# A nanobody against an Alloprevotella GNAT-family acetyltransferase

A leucine just after the N-terminal methionine marked this site on the target, a GNAT-family acetyltransferase from Alloprevotella. It began the first strand, near a helix bearing both nonpolar and charged side chains. Every structure and binding outcome here came from computation, and none was measured.

Target sequence: MLSIQTTDDGKTGAFKLLIDNEEVGIMEFHWENPDVFVITHTEVSPEHKGEGLGKELLAAAVDYARQKGKKIRPRCSFVELYFTRYAEQYKDVAI

Starting nanobody: EVQLVESGGGLVQPGGSLTLSCAASGFTFSIYNMAWYRQAPGKKRELVAGVFVSGGTYYMDSVKGRFTISRDNAKNSVYLQMNSLRAEDTAVYYCAATPPTVTSEDEAYWGQGTLVTVSS

In silico complex, binder last:
Amino acid sequence: MLSIQTTDDGKTGAFKLLIDNEEVGIMEFHWENPDVFVITHTEVSPEHKGEGLGKELLAAAVDYARQKGKKIRPRCSFVELYFTRYAEQYKDVAI
Amino acid sequence: EVQLVESGGGLVQPGGSLTLSCAASGFTFSIYNMAWYRQAPGKKRELVAGVFVSGGTYYMDSVKGRFTISRDNAKNSVYLQMNSLRAEDTAVYYCAATPPTVTSEDEAYWGQGTLVTVSS
């Protein structure tokens, strides 16, 4: 099953990319306050690096923030790079 | 009611080509990740290719360079172009749709499948 699973207990959470029930990527976050979550870690398994899966995890995080009307504070290098390089695309959710 | 209807399967010689189509209805197609799976007799169902809402794609190693997945949100359809077909590609091919994210329980829609047979 190709899917992105979201966990969120109100304090911490993650977006997990699953291929045939194997986790191949993860993007971890915690809530700084009720309106802002902080992405602290992004990792894609070495077997899948270079396939754009980190971008798909970011797309899931951005969609999550948009649906909830929330903002994202980047604190990992991957998300920091994307929010800087593609600032116009993410301006509605980036802090 | 949600429906995923696959078509385009058939009998083809090794080295040949087929295009599979999947027509979707009953849900907001443009916000779902789409995928093709296959299952040969006596084997586990396996992910062949996926196309994300973003347009990004994924392929299993054995089909890279031979298969191309694409989506057309205006037609609520996903396609699998299969080139350089081999006997090992013989399987029932299933179209699947998953929400942008899922919670602890998977939610996916599945089609009924279309048979692809690669035989000399």

Numbering is sequential along each chain and follows no antibody scheme. In the starting model, the binder's CDR2 lay against target Leu2 and the helix around Glu56, while CDR3 ran along the first strand. Each mutant was built from and compared with the incumbent, the best design up to that point.

## 1. Phe52 to Arg and Val102 to Tyr

Given Phe52 to Arg and Val102 to Tyr, binding was expected to diminish. Binder Phe52, in CDR2, had rested on target Leu2, Leu17, Leu53 and Glu56, while Val102, in CDR3, had paired its backbone with target Ile4 and Thr6. The mutant could not be placed reliably. A charge on that largely nonpolar patch was a plausible cost, but neither mutation was tested alone.

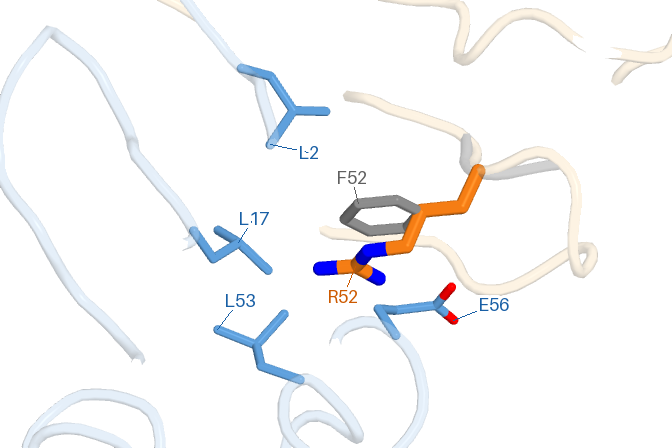
Phe52 to Arg, overlaid on the earlier pose near target Leu2, Leu17, Leu53 and Glu56, with the old side chain gray, the new one orange and target residues blue. The close-ups each come from a single predicted structure, whose polar contacts are dashed; the text counts only contacts that most of the models share.

## 2. Gly56 to Ala

The Gly56 to Ala mutant underperformed the incumbent in predicted binding. This CDR2 glycine had only grazed target Glu56, and the alanine version had no dependable pose. So light a contact did not explain the loss.

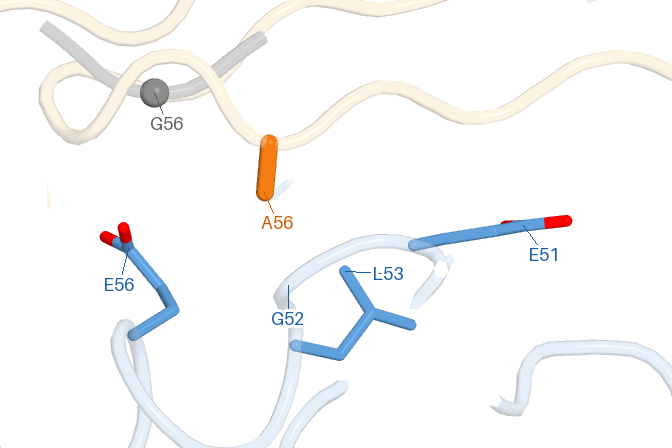
Gly56 to Ala beside target Glu51, Gly52, Leu53 and Glu56.

## 3. Thr98 to Asn and Pro100 to Arg

With Thr98 to Asn and Pro100 to Arg in CDR3, computed affinity decreased. Binder Thr98 had hydrogen-bonded to the backbone of target Leu2, and Pro100 had brushed target Ile4 and Asp63. The mutant's placement was uncertain, so a disturbed hydrogen bond and a looser loop both remained possible causes.

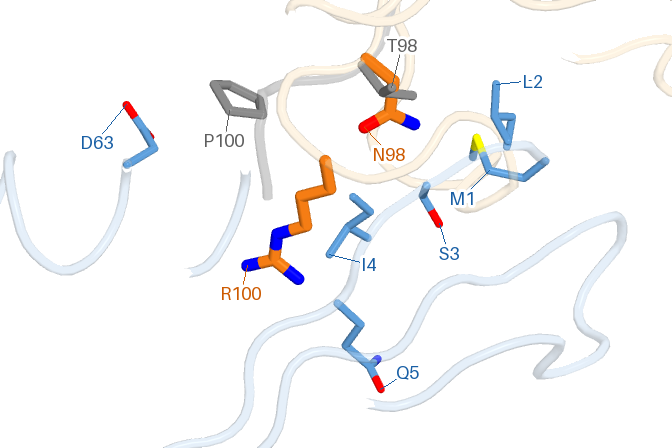
Thr98 to Asn and Pro100 to Arg, overlaid on the earlier pose near target Met1 through Gln5 and Asp63.

## 4. Phe52 to Tyr

On changing Phe52 to Tyr, modelled binding deteriorated. The mutation added only a hydroxyl, yet no convincing complex emerged. The target leucines around the original ring probably offered that polar group little room and no hydrogen-bonding partner.

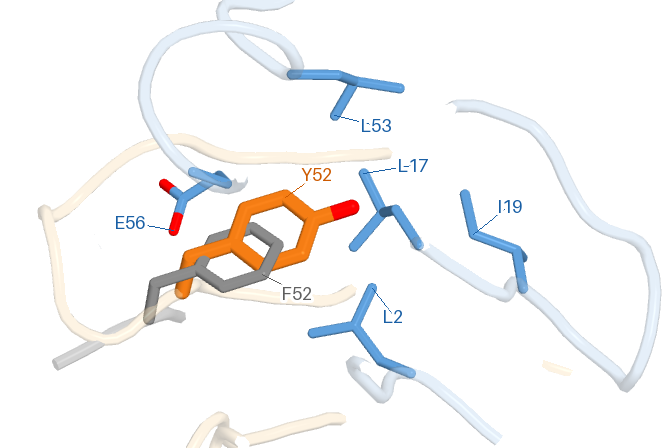
Phe52 to Tyr with target Leu2, Leu17, Ile19, Leu53 and Glu56.

## 5. Tyr58 to Arg

Mutant Tyr58 to Arg showed diminished predicted binding. The CDR2 tyrosine had lain against target Ile19 and His48, whereas the arginine version could not be positioned with confidence. A flexible cation was presumably a poor substitute for a flat ring on that surface.

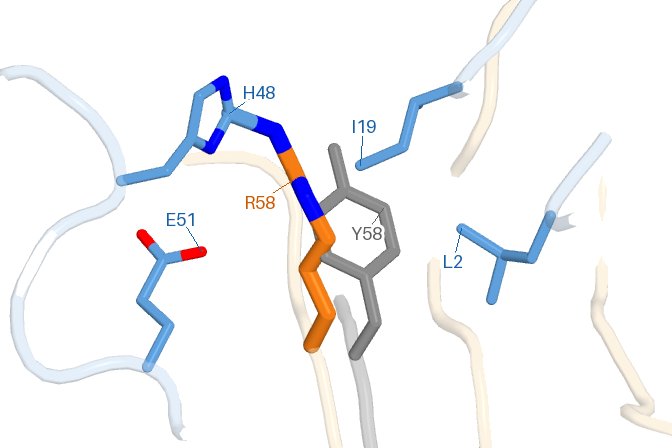
Tyr58 to Arg with target Leu2, Ile19, His48 and Glu51.

## 6. Phe52 to Leu and Val102 to Ile

Given Phe52 to Leu and Val102 to Ile, weaker binding was expected. Both mutations kept nonpolar character, but the pose was unresolved. Leucine may have covered the target's leucine patch less fully, or isoleucine may have crowded target Gln5, which the valine had touched.

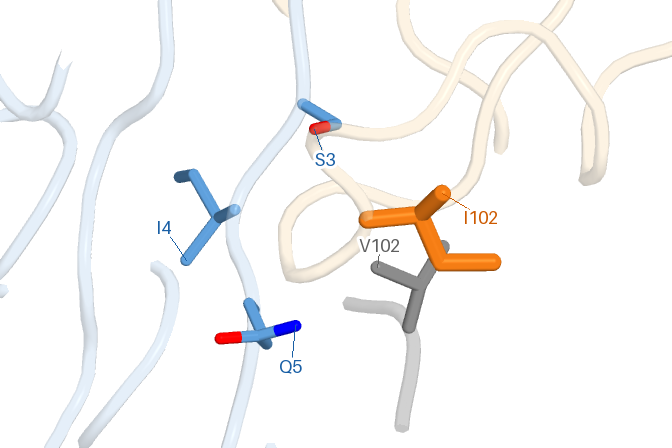
Val102 to Ile, overlaid on the earlier pose near target Ser3, Ile4 and Gln5.

## 7. Ile31 to Thr and Ser54 to Leu

With Ile31 to Thr and Ser54 to Leu, computed affinity increased greatly, and this mutant became the incumbent. In CDR2, Ser54 had hydrogen-bonded to target Glu56. Leu54 instead lay across target Lys55, Glu56 and Ala59, with backbone hydrogen bonds to Lys55 and Glu56. Lysine and glutamate have nonpolar stems, which likely suited leucine. Binder position 31, in CDR1, had no consistent contact before or after, so Leu54 was the likelier contributor, although this mutant did not separate them.

Elsewhere, binder Asn33 gained packing and a hydrogen bond to the backbone of target Leu2, while Tyr37 lost its bond there. Binder Leu47 reached target Asp20, and Thr101 and Val102 lost their contacts with target Ile4.

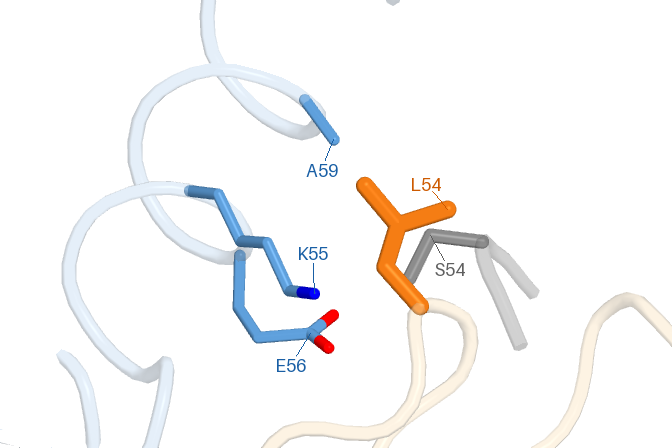
Ser54 to Leu with target Lys55, Glu56 and Ala59.

## 8. Leu54 to Val

The Leu54 to Val mutant roughly paralleled the incumbent in predicted binding. Valine still covered target Lys55, Glu56 and Ala59, keeping the backbone hydrogen bond to Glu56 but not the one to Lys55. A smaller aliphatic side chain apparently sufficed. The incumbent retained Leu54.

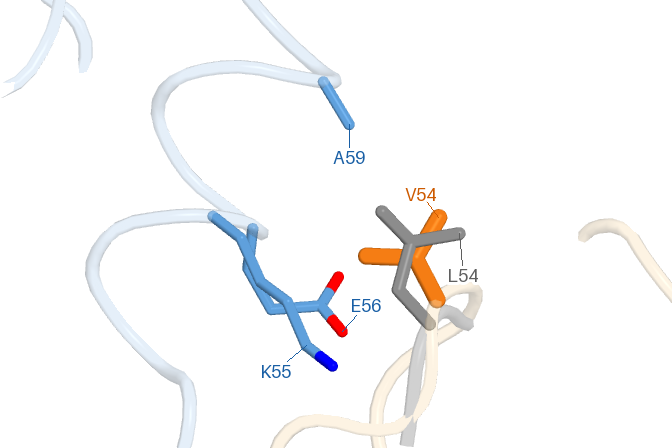
Leu54 to Val with target Lys55, Glu56 and Ala59.

## 9. Thr98 to His

With Thr98 to His, modelled affinity increased, and the mutation was carried forward. Threonine had touched target Met1 and hydrogen-bonded to the Leu2 backbone. Histidine gave up that bond but packed against both residues, suggesting that its broad ring fitted the target's N-terminus better.

Binder Pro99 also gained a backbone hydrogen bond to target Ser3, and Val102 recovered its pairing with target Ile4. Framework Leu47 lost contact with target Leu2.

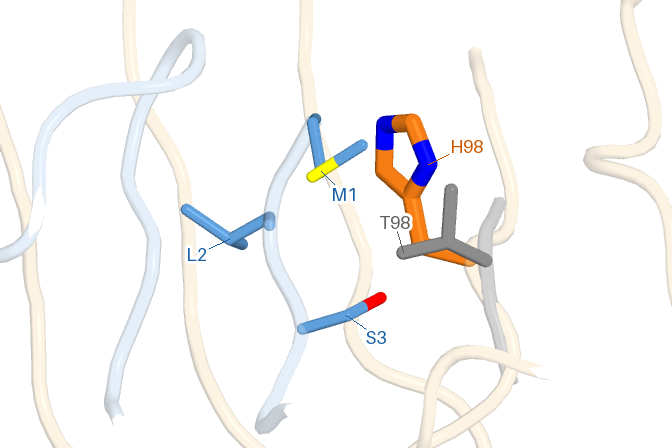
Thr98 to His with target Met1, Leu2 and Ser3.

## 10. Phe52 to His and Pro99 to Gln

After Phe52 to His and Pro99 to Gln, predicted binding deteriorated sharply. In the incumbent, Phe52 touched target Ile19 as well as its original partners, and Pro99 bonded to target Ser3. The mutant yielded no trustworthy pose. Either a polar ring among aliphatic residues or a less rigid CDR3 could have been responsible.

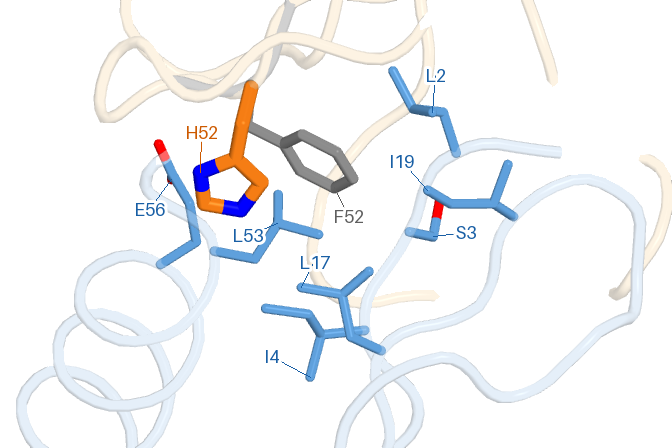
Phe52 to His, overlaid on the earlier pose near target Leu2, Leu17, Ile19, Leu53 and Glu56.

## 11. Phe52 to Val and Pro100 to Val

The mutant combining Phe52 to Val and Pro100 to Val showed greatly diminished computed binding. Its contacts could not be assigned. Valine was probably too short to span the patch under Phe52, although replacing Pro100 may also have disturbed that residue's backbone pairing with target Ile4.

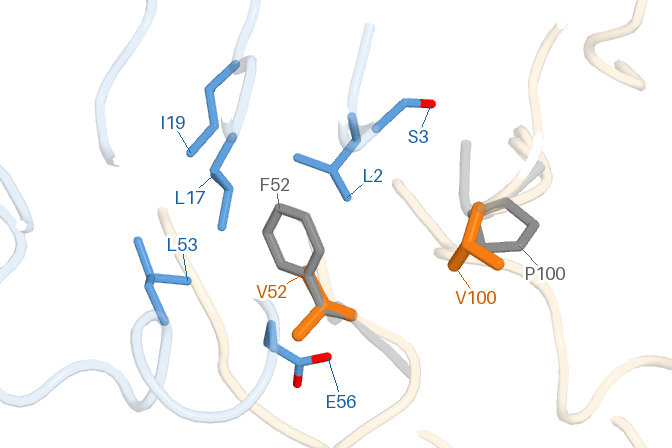
Phe52 to Val and Pro100 to Val, overlaid on the earlier pose near target Leu2, Ser3, Leu17, Ile19 and Leu53.

## 12. Asn33 to Tyr and Gly56 to Lys

Given Asn33 to Tyr and Gly56 to Lys, binding was expected to be much weaker. Binder Asn33, in CDR1, had hydrogen-bonded to the backbone of target Leu2, and Gly56 had made a backbone hydrogen bond to target Glu56. No reliable arrangement was found for the mutant. Added bulk at either position may have outweighed any attraction between lysine and the nearby glutamate.

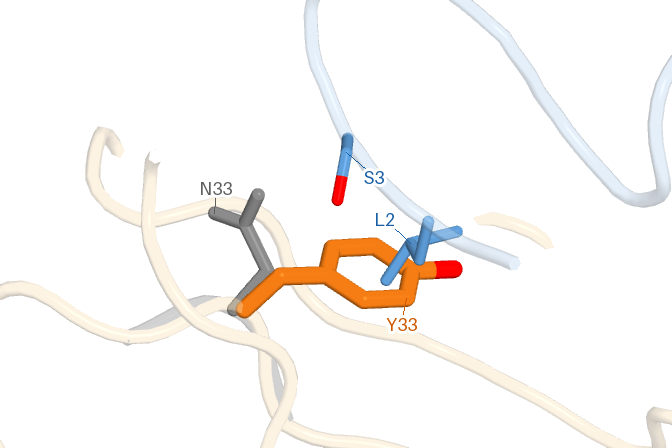
Asn33 to Tyr, overlaid on the earlier pose near target Leu2 and Ser3.

## 13. His98 to Val

The His98 to Val mutant underperformed the incumbent in modelled binding. Valine kept the contact with target Met1 but no longer reached Leu2. The bond from binder Pro99 to target Ser3 disappeared, as did the salt bridge from binder Lys64 to target Glu51.

Binder Leu47, Thr57 and Ala108 gained contacts with target Leu2, Glu51 and Met1, respectively, apparently without compensating. Like the similarly shaped threonine, valine seemed to lack histidine's reach.

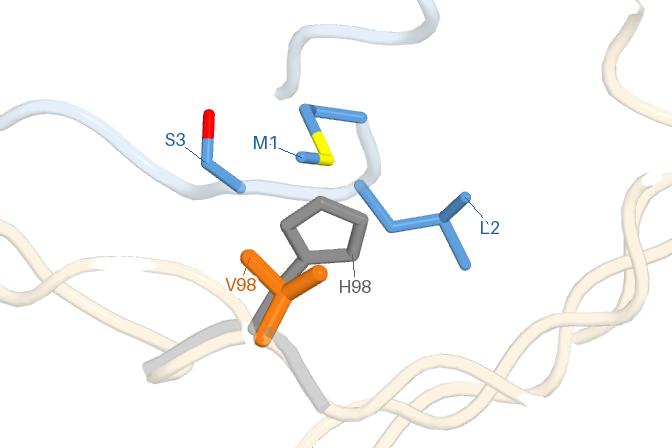
His98 to Val with target Met1, Leu2 and Ser3.

## 14. Phe52 to Trp

With Phe52 to Trp, predicted affinity decreased steeply. The phenyl ring had nestled among the target's leucines and Ile19, but the indole version had no well-defined pose. Aromatic character was evidently not enough, and the larger ring probably exceeded the available space.

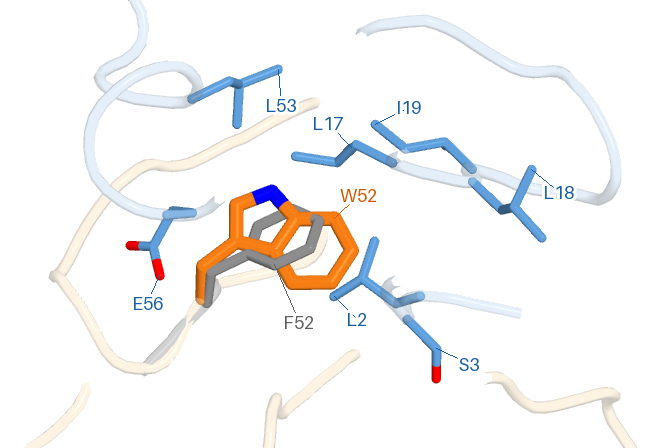
Phe52 to Trp, overlaid on the earlier pose near target Leu2, Leu17, Ile19, Leu53 and Glu56.

## 15. Leu54 to Thr

On changing Leu54 to Thr, computed binding deteriorated severely. Leucine had covered target Lys55, Glu56 and Ala59, while the mutant could not be placed with any certainty. Because valine had been tolerated and threonine has nearly the same shape, the hydroxyl's polarity was the likely cause.

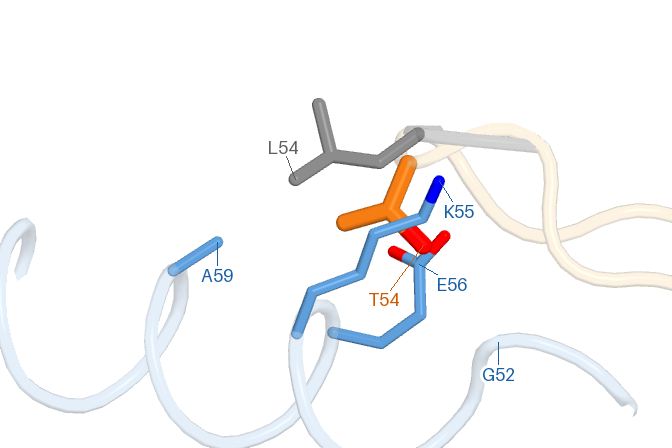
Leu54 to Thr, overlaid on the earlier pose near target Gly52, Lys55, Glu56 and Ala59.

## 16. Gly56 to Ala and Pro100 to Gln

The mutant combining Gly56 to Ala and Pro100 to Gln showed greatly enhanced predicted binding and became the incumbent. Binder Ala56 kept the backbone hydrogen bond to target Glu56 and added packing against target Gly52 and Glu56. Gln100 paired with the backbone of target Ile4, as proline had. Binder Thr101 gained contact with target Ala60. Meanwhile, Leu54 lost its bond to target Lys55, and Thr57 and Lys64 lost their links to target Glu51.

The alanine methyl may have filled space beside the target's glycine. However, the same mutation alone had lowered predicted binding in the starting design. Either its effect depended on the surrounding mutations or Gln100 supplied the gain, so neither could be credited individually.

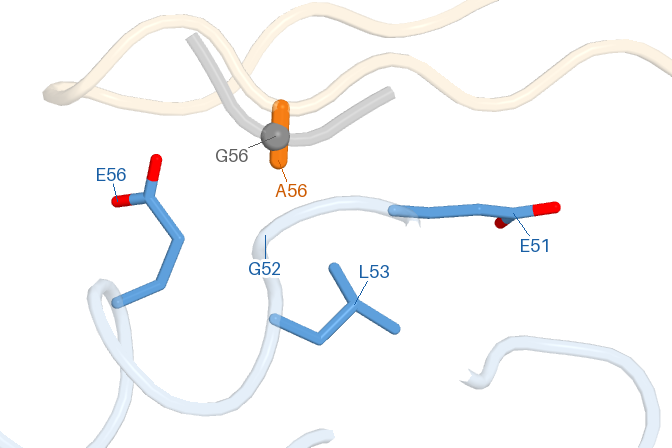
Gly56 to Ala with target Glu51, Gly52, Leu53 and Glu56.

## 17. Phe52 to Tyr

Given Phe52 to Tyr in this background, binding was expected to diminish greatly. The binder adopted a different pose, in which the ring left target Leu2, Leu17, Ile19 and Leu53. It lay against target Ile4, Glu56, Ala59, Ala60 and Asp63, and hydrogen-bonded to Asp63. As in mutant 4, the nonpolar patch seemed unable to accommodate a hydroxyl.

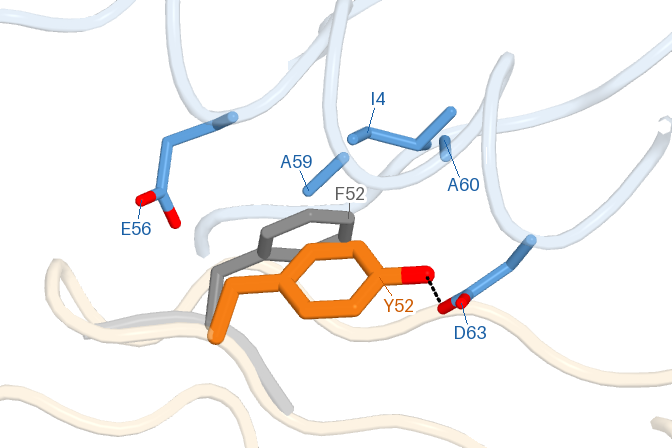
Phe52 to Tyr near target Ile4, Glu56, Ala59, Ala60 and Asp63, with the old binder overlaid on the new pose.

## The best design and what the target wants

Mutant 16 was the best design overall, with a confidently modelled interface and far better predicted binding than the start. It carried Ile31 to Thr, Ser54 to Leu, Gly56 to Ala, Thr98 to His and Pro100 to Gln.

Final nanobody: EVQLVESGGGLVQPGGSLTLSCAASGFTFSTYNMAWYRQAPGKKRELVAGVFVLGATYYMDSVKGRFTISRDNAKNSVYLQMNSLRAEDTAVYYCAAHPQTVTSEDEAYWGQGTLVTVSS

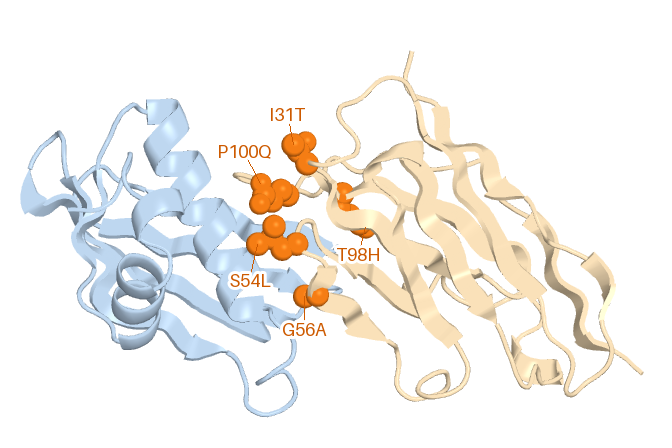
The whole final complex, with the target pale blue, the binder pale orange and side chains that differ from the start as orange spheres.

In CDR2, the predictions favored phenylalanine at position 52, on the patch formed by target Leu2, Leu17, Ile19 and Leu53. They also favored leucine or valine at binder position 54, against the helix, and Tyr58 against target Ile19 and His48. Ala56 and Gln100 were supported only as a pair.

Along the target's first strand, the models preferred histidine at binder position 98, over target Met1 and Leu2. Binder Asn33 held the backbone of that leucine, while binder residues 99, 100 and 102 made backbone hydrogen bonds along the strand.

The predictions argued against tyrosine or tryptophan at binder position 52, threonine at 54, arginine at 58 and valine at 98. Smaller or charged residues at 52, and bulky ones at 33 or 56, also fared poorly, though they were tested only alongside other mutations.